# Residue replacements in a nanobody against an AraC-type domain

The target was an AraC-type arabinose-binding/dimerisation domain-containing protein.

Target sequence: MDNDLKIVRREQSARSRQHRGVLTQVIFECDALEVLRTEMDAGSAFDSLEFGDFSAVHFVIGGTPVFRTQHQSADLMPGDSIIFNDERPYTILNGAPSRSVILSILFKTFVTETRA

Starting nanobody, numbered sequentially rather than by an antibody scheme: QVQLVESGGGLVQAGGSLRLSCAASGRTSSIAYMGWFRQAPGKEREFVAAISWRRGRTYYADSVKGRFTISRDNAKNTVYLQMNSLKPEDTAVYYCAAKRGAYFEVTTAEAYDYWGQGTQVTVSS

Backbone model:
């Protein structure tokens, strides 16, 4: 039985993409989920379509990004999280002059809430 | 460790139809998307269509919208490409591809991890 500590350094992500001021790194992946670290330059945005047809949870690590849907807008701060299990599209926008950093979990399998 | 096997290619007259199939085997639980790309002689490989594995969202290149339909059978780990109203410019080798990552670039060939050997589709005028 092998239980090894695994340290994944920031520069050792499985893959990364730079697109329109957004650097996204896949820092962990398995069959069930992916964990992403996203660094956003001022004025940049990404939307839910970049996650395809998969639910996501987002955690604000740094900066003050804005969560936006057709009908809602919410200013976020470090420590805030977004749990959005809705198929409607949304955008996360960094309208602040400093960089924003978000950790995201994408669920690749269907997740059903189960109660005792 | 995913293997993809295409079938259904062939010769067809313009205006005709073909249905391509791609069967996936091996560690298929890791697949987030399956799709089709094509490559004509002297051209770069181009995106045709893709489908998300869990919820079935579809994506199409503009050049095939309304004529091609991608579908899936998750029980058989198989995707299909129904190609209608075929044109000579659809002539190409069609490649099935599978993408592990859920994140981004569904239409970009570099994002796909597994590839089939391809099947020739020839549309005569």
């Amino acid at each position: 039985m092998d239980n090894d500590l695994k340290i994944v350094r920031r520069e050792q992500s499985a893959r990364s993409r730079q697109h329109r001021g957004v650097l996204t790194q896949v820092i962990f992946e398995c069959d069930a989920l992916e964990v992403l670290r996203t660094e956003m330059d001022a004025g940049s945005a990404f939307d839910s379509l970049e996650f395809g047809d998969f639910s996501a949870v987002h955690f604000v690590i740094g900066g003050t990004p804005v969560f936006r849907t057709q009908h809602q807008s919410a200013d976020l701060m470090p420590g805030d999280s977004i749990i959005f299990n809705d198929e409607r599209p949304y955008t996360i926008l960094n309208g602040a002059p400093s960089r924003s950093v978000i950790l995201s979990i994408l669920f690749k399998t269907f997740v059903t809430e189960t109660r005792a | 460790q995913v293997q993809l096997v295409e079938s259904g290619g062939g010769l067809v007259q313009a205006g005709g139809s073909l249905r391509l199939s791609c069967a996936a085997s091996g560690r298929t639980s890791s697949i987030a998307y399956m799709g089709w790309f094509r490559q004509a002689p002297g051209k770069e490989r181009e995106f045709v269509a893709a489908i998300s594995w869990r919820r079935g969202r579809t994506y199409y290149a503009d050049s095939v919208k309304g004529r091609f339909t991608i579908s899936r059978d998750n029980a058989k780990n198989t995707v299909y490409l129904q190609m209608n109203s075929l044109k000579p410019e659809d002539t190409a080798v069609y490649y099935c591809a599978a993408k592990r990552g859920a994140y981004f670039e569904v239409t970009t060939a570099e994002a796909y991890d597994y590839w089939g050997q391809g099947t020739q589709v020839t549309v005569s005028s």

All structures and outcomes described here were predicted by computation, and none was measured experimentally.

## Round 1: R27E and S52H

The starting nanobody could not be placed reliably on the target, so its Arg27 (CDR1) and Ser52 (CDR2) had no assignable partners. Introducing R27E and S52H gave a decline in predicted binding. Placement stayed uncertain, leaving the decline unexplained, and both were discarded.

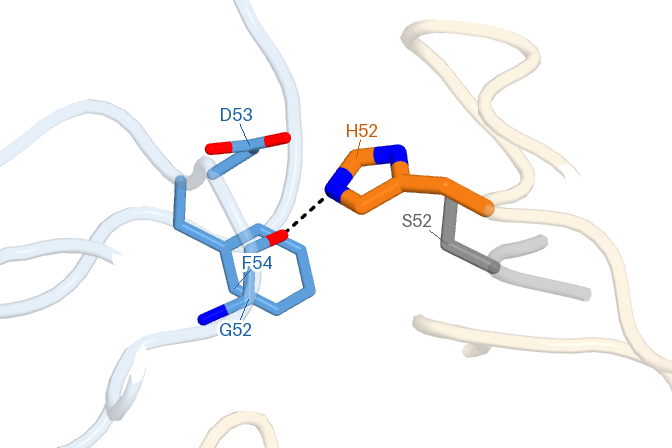
S52H is shown near target Gly52, Asp53 and Phe54, with the old side chain gray, the new orange and target residues blue. Throughout, dashed lines are the polar contacts of just the one model drawn; only those that persist from model to model count as bonds in the text.

## Round 2: S29T and R55K

Binder Ser29 (CDR1) and Arg55 (CDR2) likewise lacked defined contacts. With S29T and R55K, predicted binding improved, and both were kept. A credible complex emerged, in which Thr29 hydrogen-bonded to target Asp31 and Lys55 lay against target Asp53, forming a salt bridge with Glu87. Either replacement may have helped engage these acidic loops.

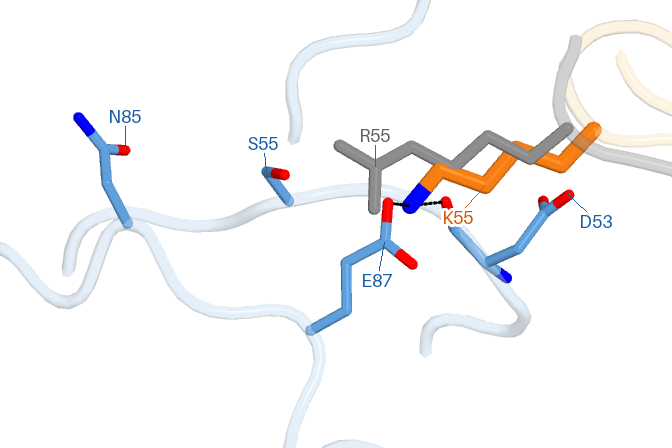
R55K is shown with target Asp53, Ser55, Asn85 and Glu87.

## Round 3: K55R and E105D

Binder Lys55 contacted target Asp53 and Glu87, while Glu105 (CDR3) grazed target Arg17. Modelling suggested that K55R and E105D loosened binding relative to the best design so far. The complex became too uncertain to reveal a cause, and neither was kept.

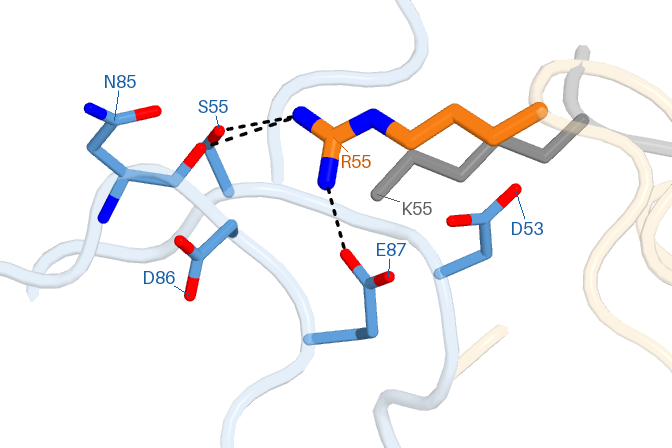
K55R appears beside target Asp53, Asn85 and Glu87.

## Round 4: Y59Q

Binder Tyr59 (CDR2) only brushed target Gly52. The predicted grip of the Y59Q variant loosened, and tyrosine stayed. No dependable binding arrangement remained, which so marginal a contact did not explain.

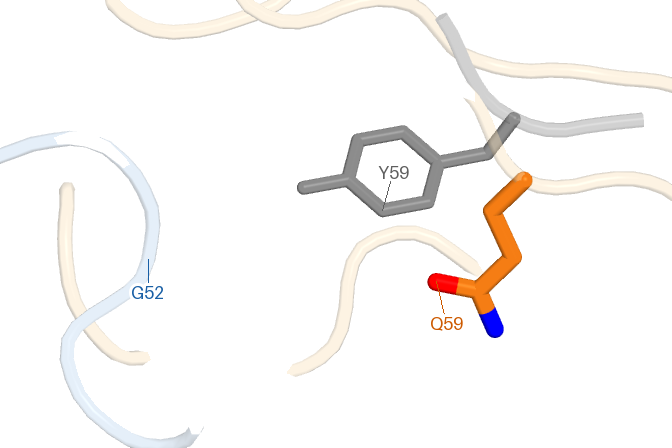
Y59Q is drawn with target Gly52.

## Round 5: Y33R and F104V

Binder Tyr33 (CDR1) rested on target Phe54, and Phe104 (CDR3) on target Arg17. For the Y33R and F104V variant, computed binding strength shrank greatly, and the pair was dropped. The nanobody lost its defined position, plausibly through losing aromatic packing at one or both sites.

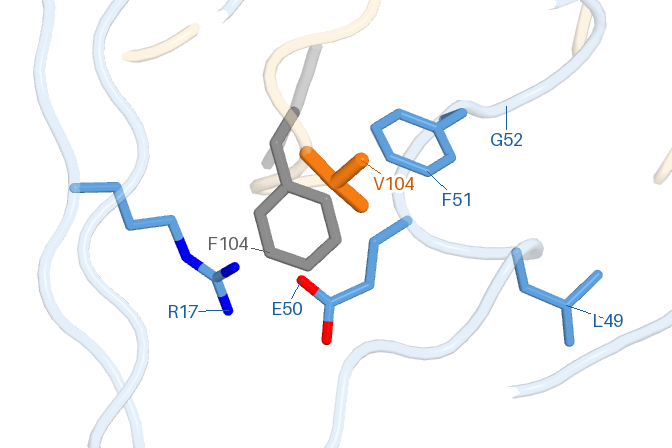
F104V is shown with target Arg17, Glu50 and Phe51.

## Round 6: R54S

Binder Arg54 (CDR2) lay against target Phe54 and Phe110. Introducing R54S brought an improvement in predicted binding, and it was carried forward. Serine still touched target Phe54, while binder Lys55 gained packing against target Glu87 and the backbones of binder Gly56 and Arg57 hydrogen-bonded to target Asp53. A smaller side chain probably let CDR2 settle closer.

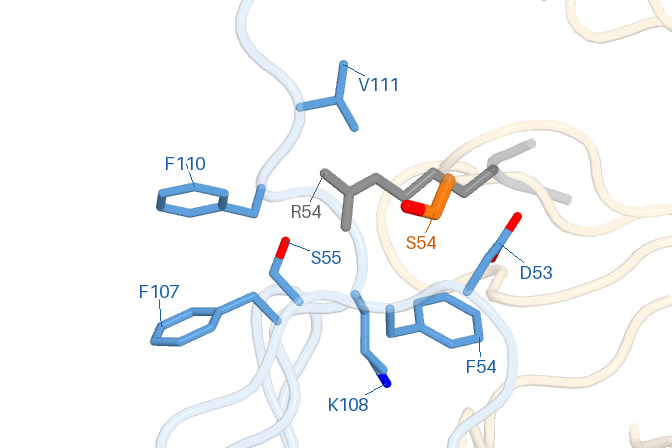
R54S appears among target Asp53, Phe54 and Phe110.

## Round 7: F104N

Binder Phe104 leaned on target Arg17. With F104N, predicted binding weakened, so it was set aside. Asparagine merely skimmed target Arg15, and a new salt bridge from binder Glu105 to target Arg17 apparently could not compensate for the missing ring.

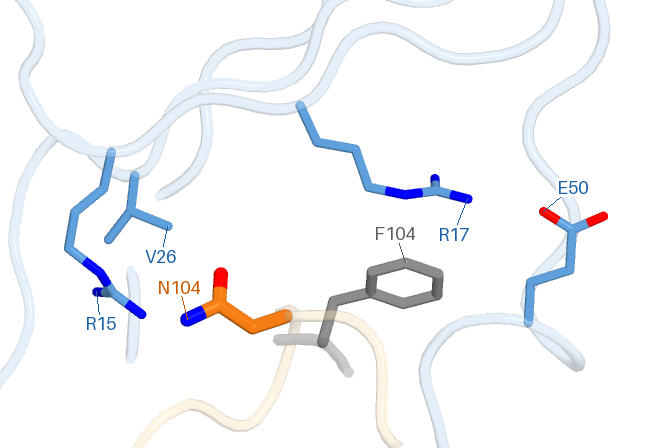
F104N is drawn with target Arg15, Arg17, Val26 and Glu50.

## Round 8: F104Y

F104Y added a hydroxyl to the binder ring lying against target Arg17. The modelled complex suggested tighter binding than in the best design so far, and tyrosine was adopted. It preserved that contact, while binder Ser54 gained a hydrogen bond to the backbone of target Asp53 and binder Tyr103 reached target Val26. The benefit may have come from small adjustments around a retained ring.

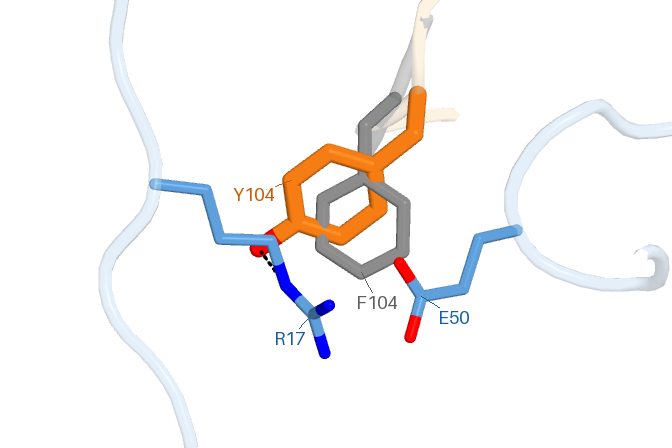
F104Y is shown beside target Arg17 and Glu50.

## Round 9: Y33H

Binder Tyr33 sat against target Phe54. The predicted grip of the Y33H variant loosened sharply, and tyrosine was retained. The variant had no trustworthy placement, suggesting that histidine's smaller, more polar ring was a poor partner for phenylalanine.

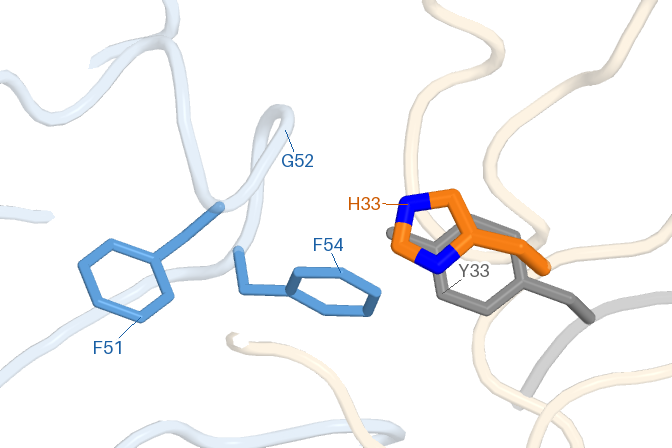
Y33H appears with target Phe51, Gly52 and Phe54.

## Round 10: S30G and W53R

Binder Ser30 (CDR1) lightly touched target Asp31 and Lys108, whereas Trp53 (CDR2) had no persistent partner. For the S30G and W53R variant, predicted binding strength grew, and both were kept. The Gly30 backbone hydrogen-bonded to target Lys108, while binder Arg53 also lacked a steady partner.

Binder Arg100 gained a salt bridge to target Asp31 and binder Tyr104 met target Glu50, although binder Ala102 lost its packing against target Lys108. Glycine's flexibility may have helped, but its effect was not isolated.

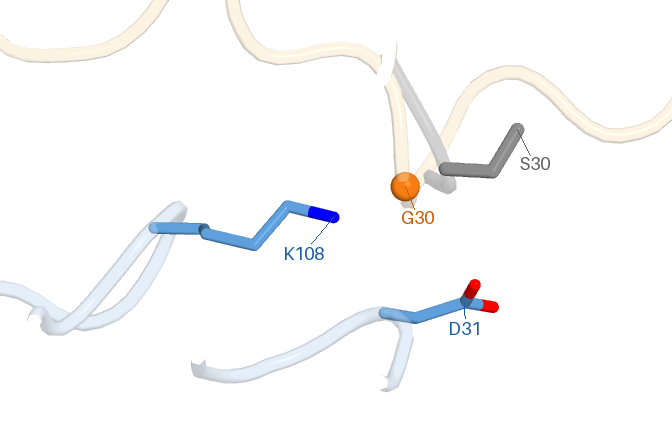
S30G is drawn with target Asp31 and Lys108.

## Round 11: G30T and G56L

The backbones of binder Gly30 and Gly56 (CDR2) hydrogen-bonded to target Lys108 and Asp53, respectively. Introducing G30T and G56L produced a steep decline in predicted binding, so both glycines stayed. No reliable complex formed, perhaps because a side chain at either site obstructed close backbone approach.

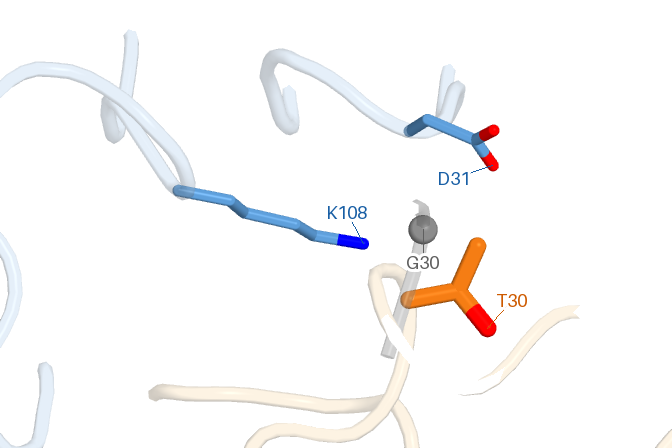
G30T is shown near target Asp31 and Lys108.

## Round 12: K55R

Binder Lys55 touched target Asp53 and Glu87, hydrogen-bonding to the former through its backbone. With K55R alone, predicted binding held about steady, and lysine remained. Arginine preserved these contacts and added hydrogen bonds to target Ser55, Asn85 and the Asp53 backbone, but binder Ser52 lost contact with target Phe54. Either long, basic residue seemed acceptable in this background.

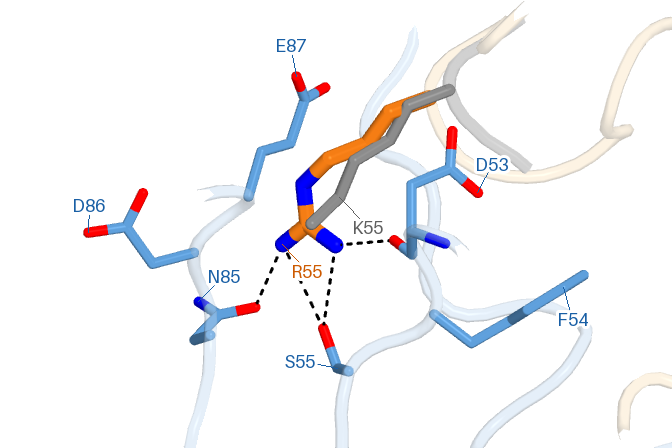
K55R appears with target Asp53, Ser55, Asn85 and Glu87.

## Round 13: A32K and Y103F

Binder Ala32 (CDR1) touched target Phe54. Tyr103 (CDR3) nestled among target Arg17, Thr24, Val26, Leu36, Glu50 and Phe51, hydrogen-bonding to Glu50 and, through its backbone, to Arg15 and Glu34. Modelling suggested that A32K and Y103F greatly loosened binding, and both were rejected.

Phe103 lost target Arg15, Val26 and Glu50. Lys32 still touched target Phe54 and reached Lys108 and the Cys30 backbone, while backbone bonding to target Lys108 passed from binder Gly30 and Arg100 to Thr29. The missing hydroxyl, crowding by lysine, or both could have been responsible.

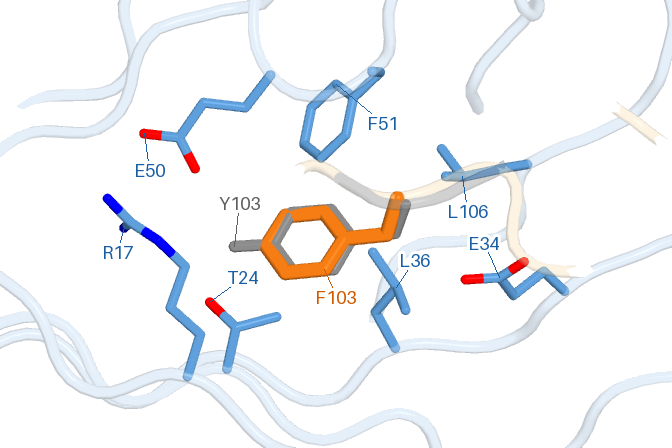
Y103F is drawn among target Arg17, Leu36, Glu50 and Phe51.

## Round 14: R57K and A102F

Binder Arg57 (CDR2) lay against target Asp53 and bonded to it through its backbone. Ala102 (CDR3) touched target Phe54 and made a backbone hydrogen bond to Glu34. The computed grip of the R57K and A102F variant loosened severely, and neither was retained. Its placement was unresolved. Phenylalanine's bulk was a plausible cause, though R57K could not be excluded.

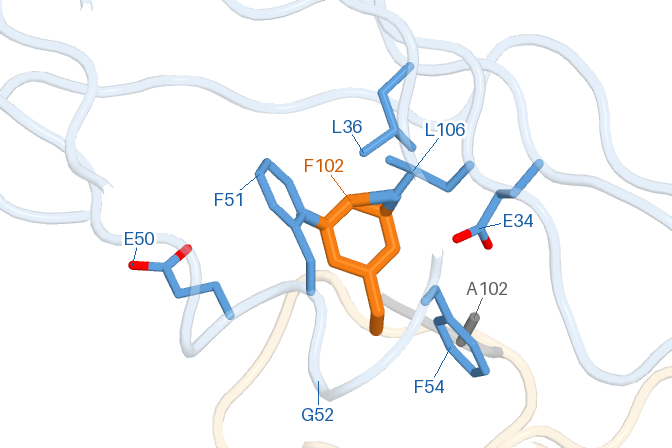
A102F is shown with target Glu34, Leu36, Phe54 and Leu106.

## Round 15: T29S and A32D

Binder Thr29 hydrogen-bonded to target Asp31, and binder Ala32 adjoined target Phe54. For the T29S and A32D variant, predicted binding strength shrank markedly, and the pair was discarded.

The nanobody shifted, leaving Ser29 only glancing contacts with target Asp31 and Phe110 and breaking the salt bridge between binder Arg27 and target Asp31. Asp32 paired with target Lys108 but sat near target Glu34, so charge repulsion may have contributed.

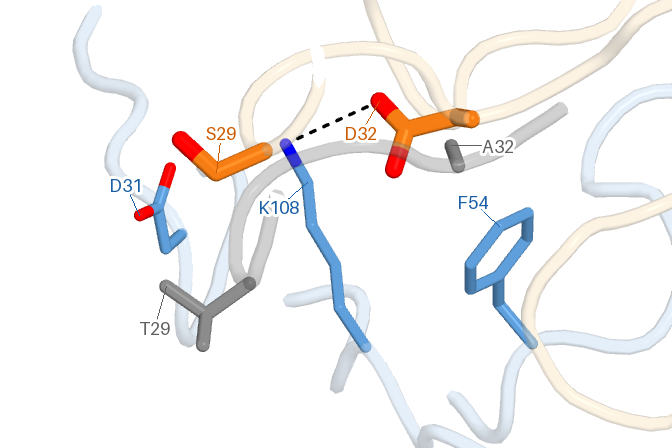
A32D and T29S appear with target Asp31, Phe54 and Lys108.

## Round 16: K99Y

Binder Lys99 (CDR3) lay near the similarly charged target Arg15. Introducing K99Y gave a large decline in predicted binding, and lysine stayed. Tyr99 found no stable partner and, despite new packing elsewhere, binder Tyr103 lost target Glu50 and binder Ser52 lost target Phe54. Lysine may have supported the shape of CDR3 despite the apparent repulsion.

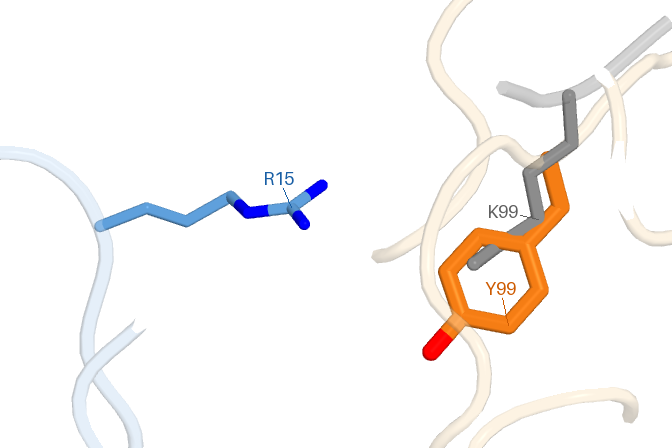
K99Y is drawn beside target Arg15.

## Round 17: S54Q

Binder Ser54 touched target Phe54 and hydrogen-bonded to the backbone of target Asp53. With S54Q, modelled binding weakened, so serine was kept. Glutamine reached target Phe110 and the backbones of Ser55 and Phe107, but target Glu50 lost its hydrogen bond with binder Tyr103 and its packing with Tyr104. Like arginine earlier, a longer side chain seemed to seat the nanobody less well.

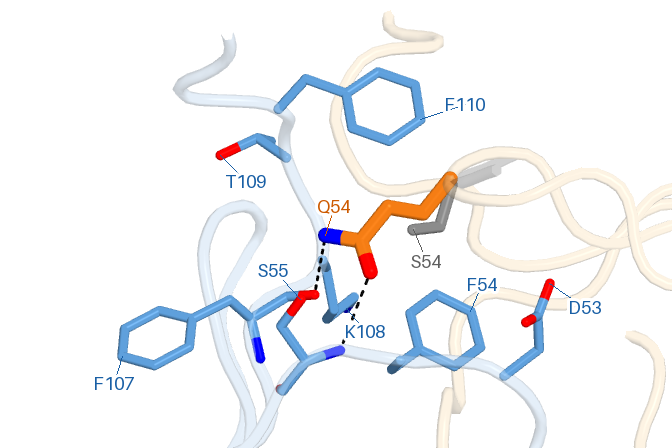
S54Q is shown with target Phe54, Ser55, Phe107 and Phe110.

## Round 18: Y103K

Binder Tyr103 occupied the patch around target Val26, Leu36, Glu50 and Phe51. Modelling suggested that Y103K left binding far looser than in the best design so far, and it was dropped. No convincing complex remained, probably because a flexible, charged chain could not replace the ring on this partly hydrophobic surface.

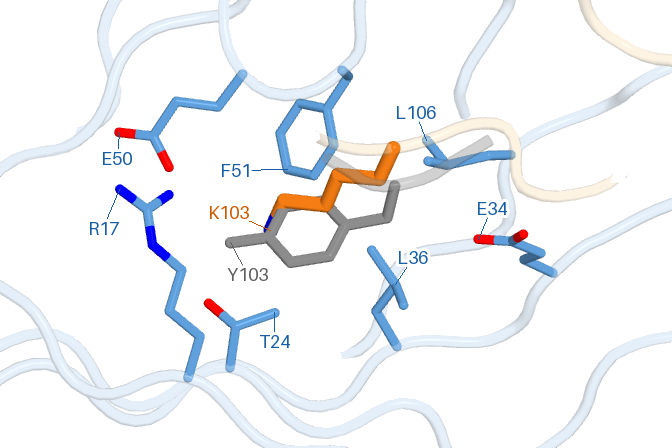
Y103K appears among target Arg17, Leu36, Glu50 and Phe51.

## The design carrying S29T, S30G, W53R, R54S, R55K and F104Y

The best design overall came from round 10. It was predicted to bind far better than the starting nanobody, with moderate confidence in its interface.

Final sequence: QVQLVESGGGLVQAGGSLRLSCAASGRTTGIAYMGWFRQAPGKEREFVAAISRSKGRTYYADSVKGRFTISRDNAKNTVYLQMNSLKPEDTAVYYCAAKRGAYYEVTTAEAYDYWGQGTQVTVSS

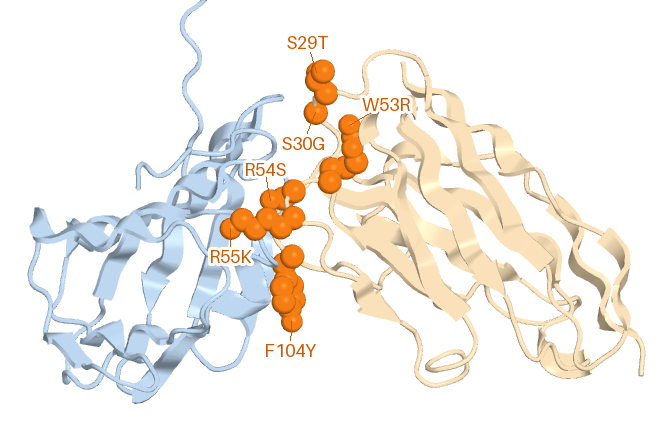
The whole final complex is shown with the target pale blue, the binder pale orange and side chains differing from the start as orange spheres.

## What the predictions favored

The predictions favored aromatic binder residues at the centre of the interface: Tyr103 against the target's strands and Glu50, Tyr104 against target Arg17, and Tyr33 against target Phe54. Around these, binder Arg27, Thr29 and Arg100 engaged target Asp31, CDR2 hydrogen-bonded to target Asp53, and either lysine or arginine at binder position 55 suited target Glu87.

Small residues were favored where the chains came close, most clearly binder Ser54 and, on the evidence of paired replacements only, Gly30, Ala32, Gly56 and Ala102. The predictions argued against adding bulk or charge at those sites, removing the central rings, or assuming that binder Tyr59 and Lys99 were dispensable because their contacts looked marginal or unfavorable.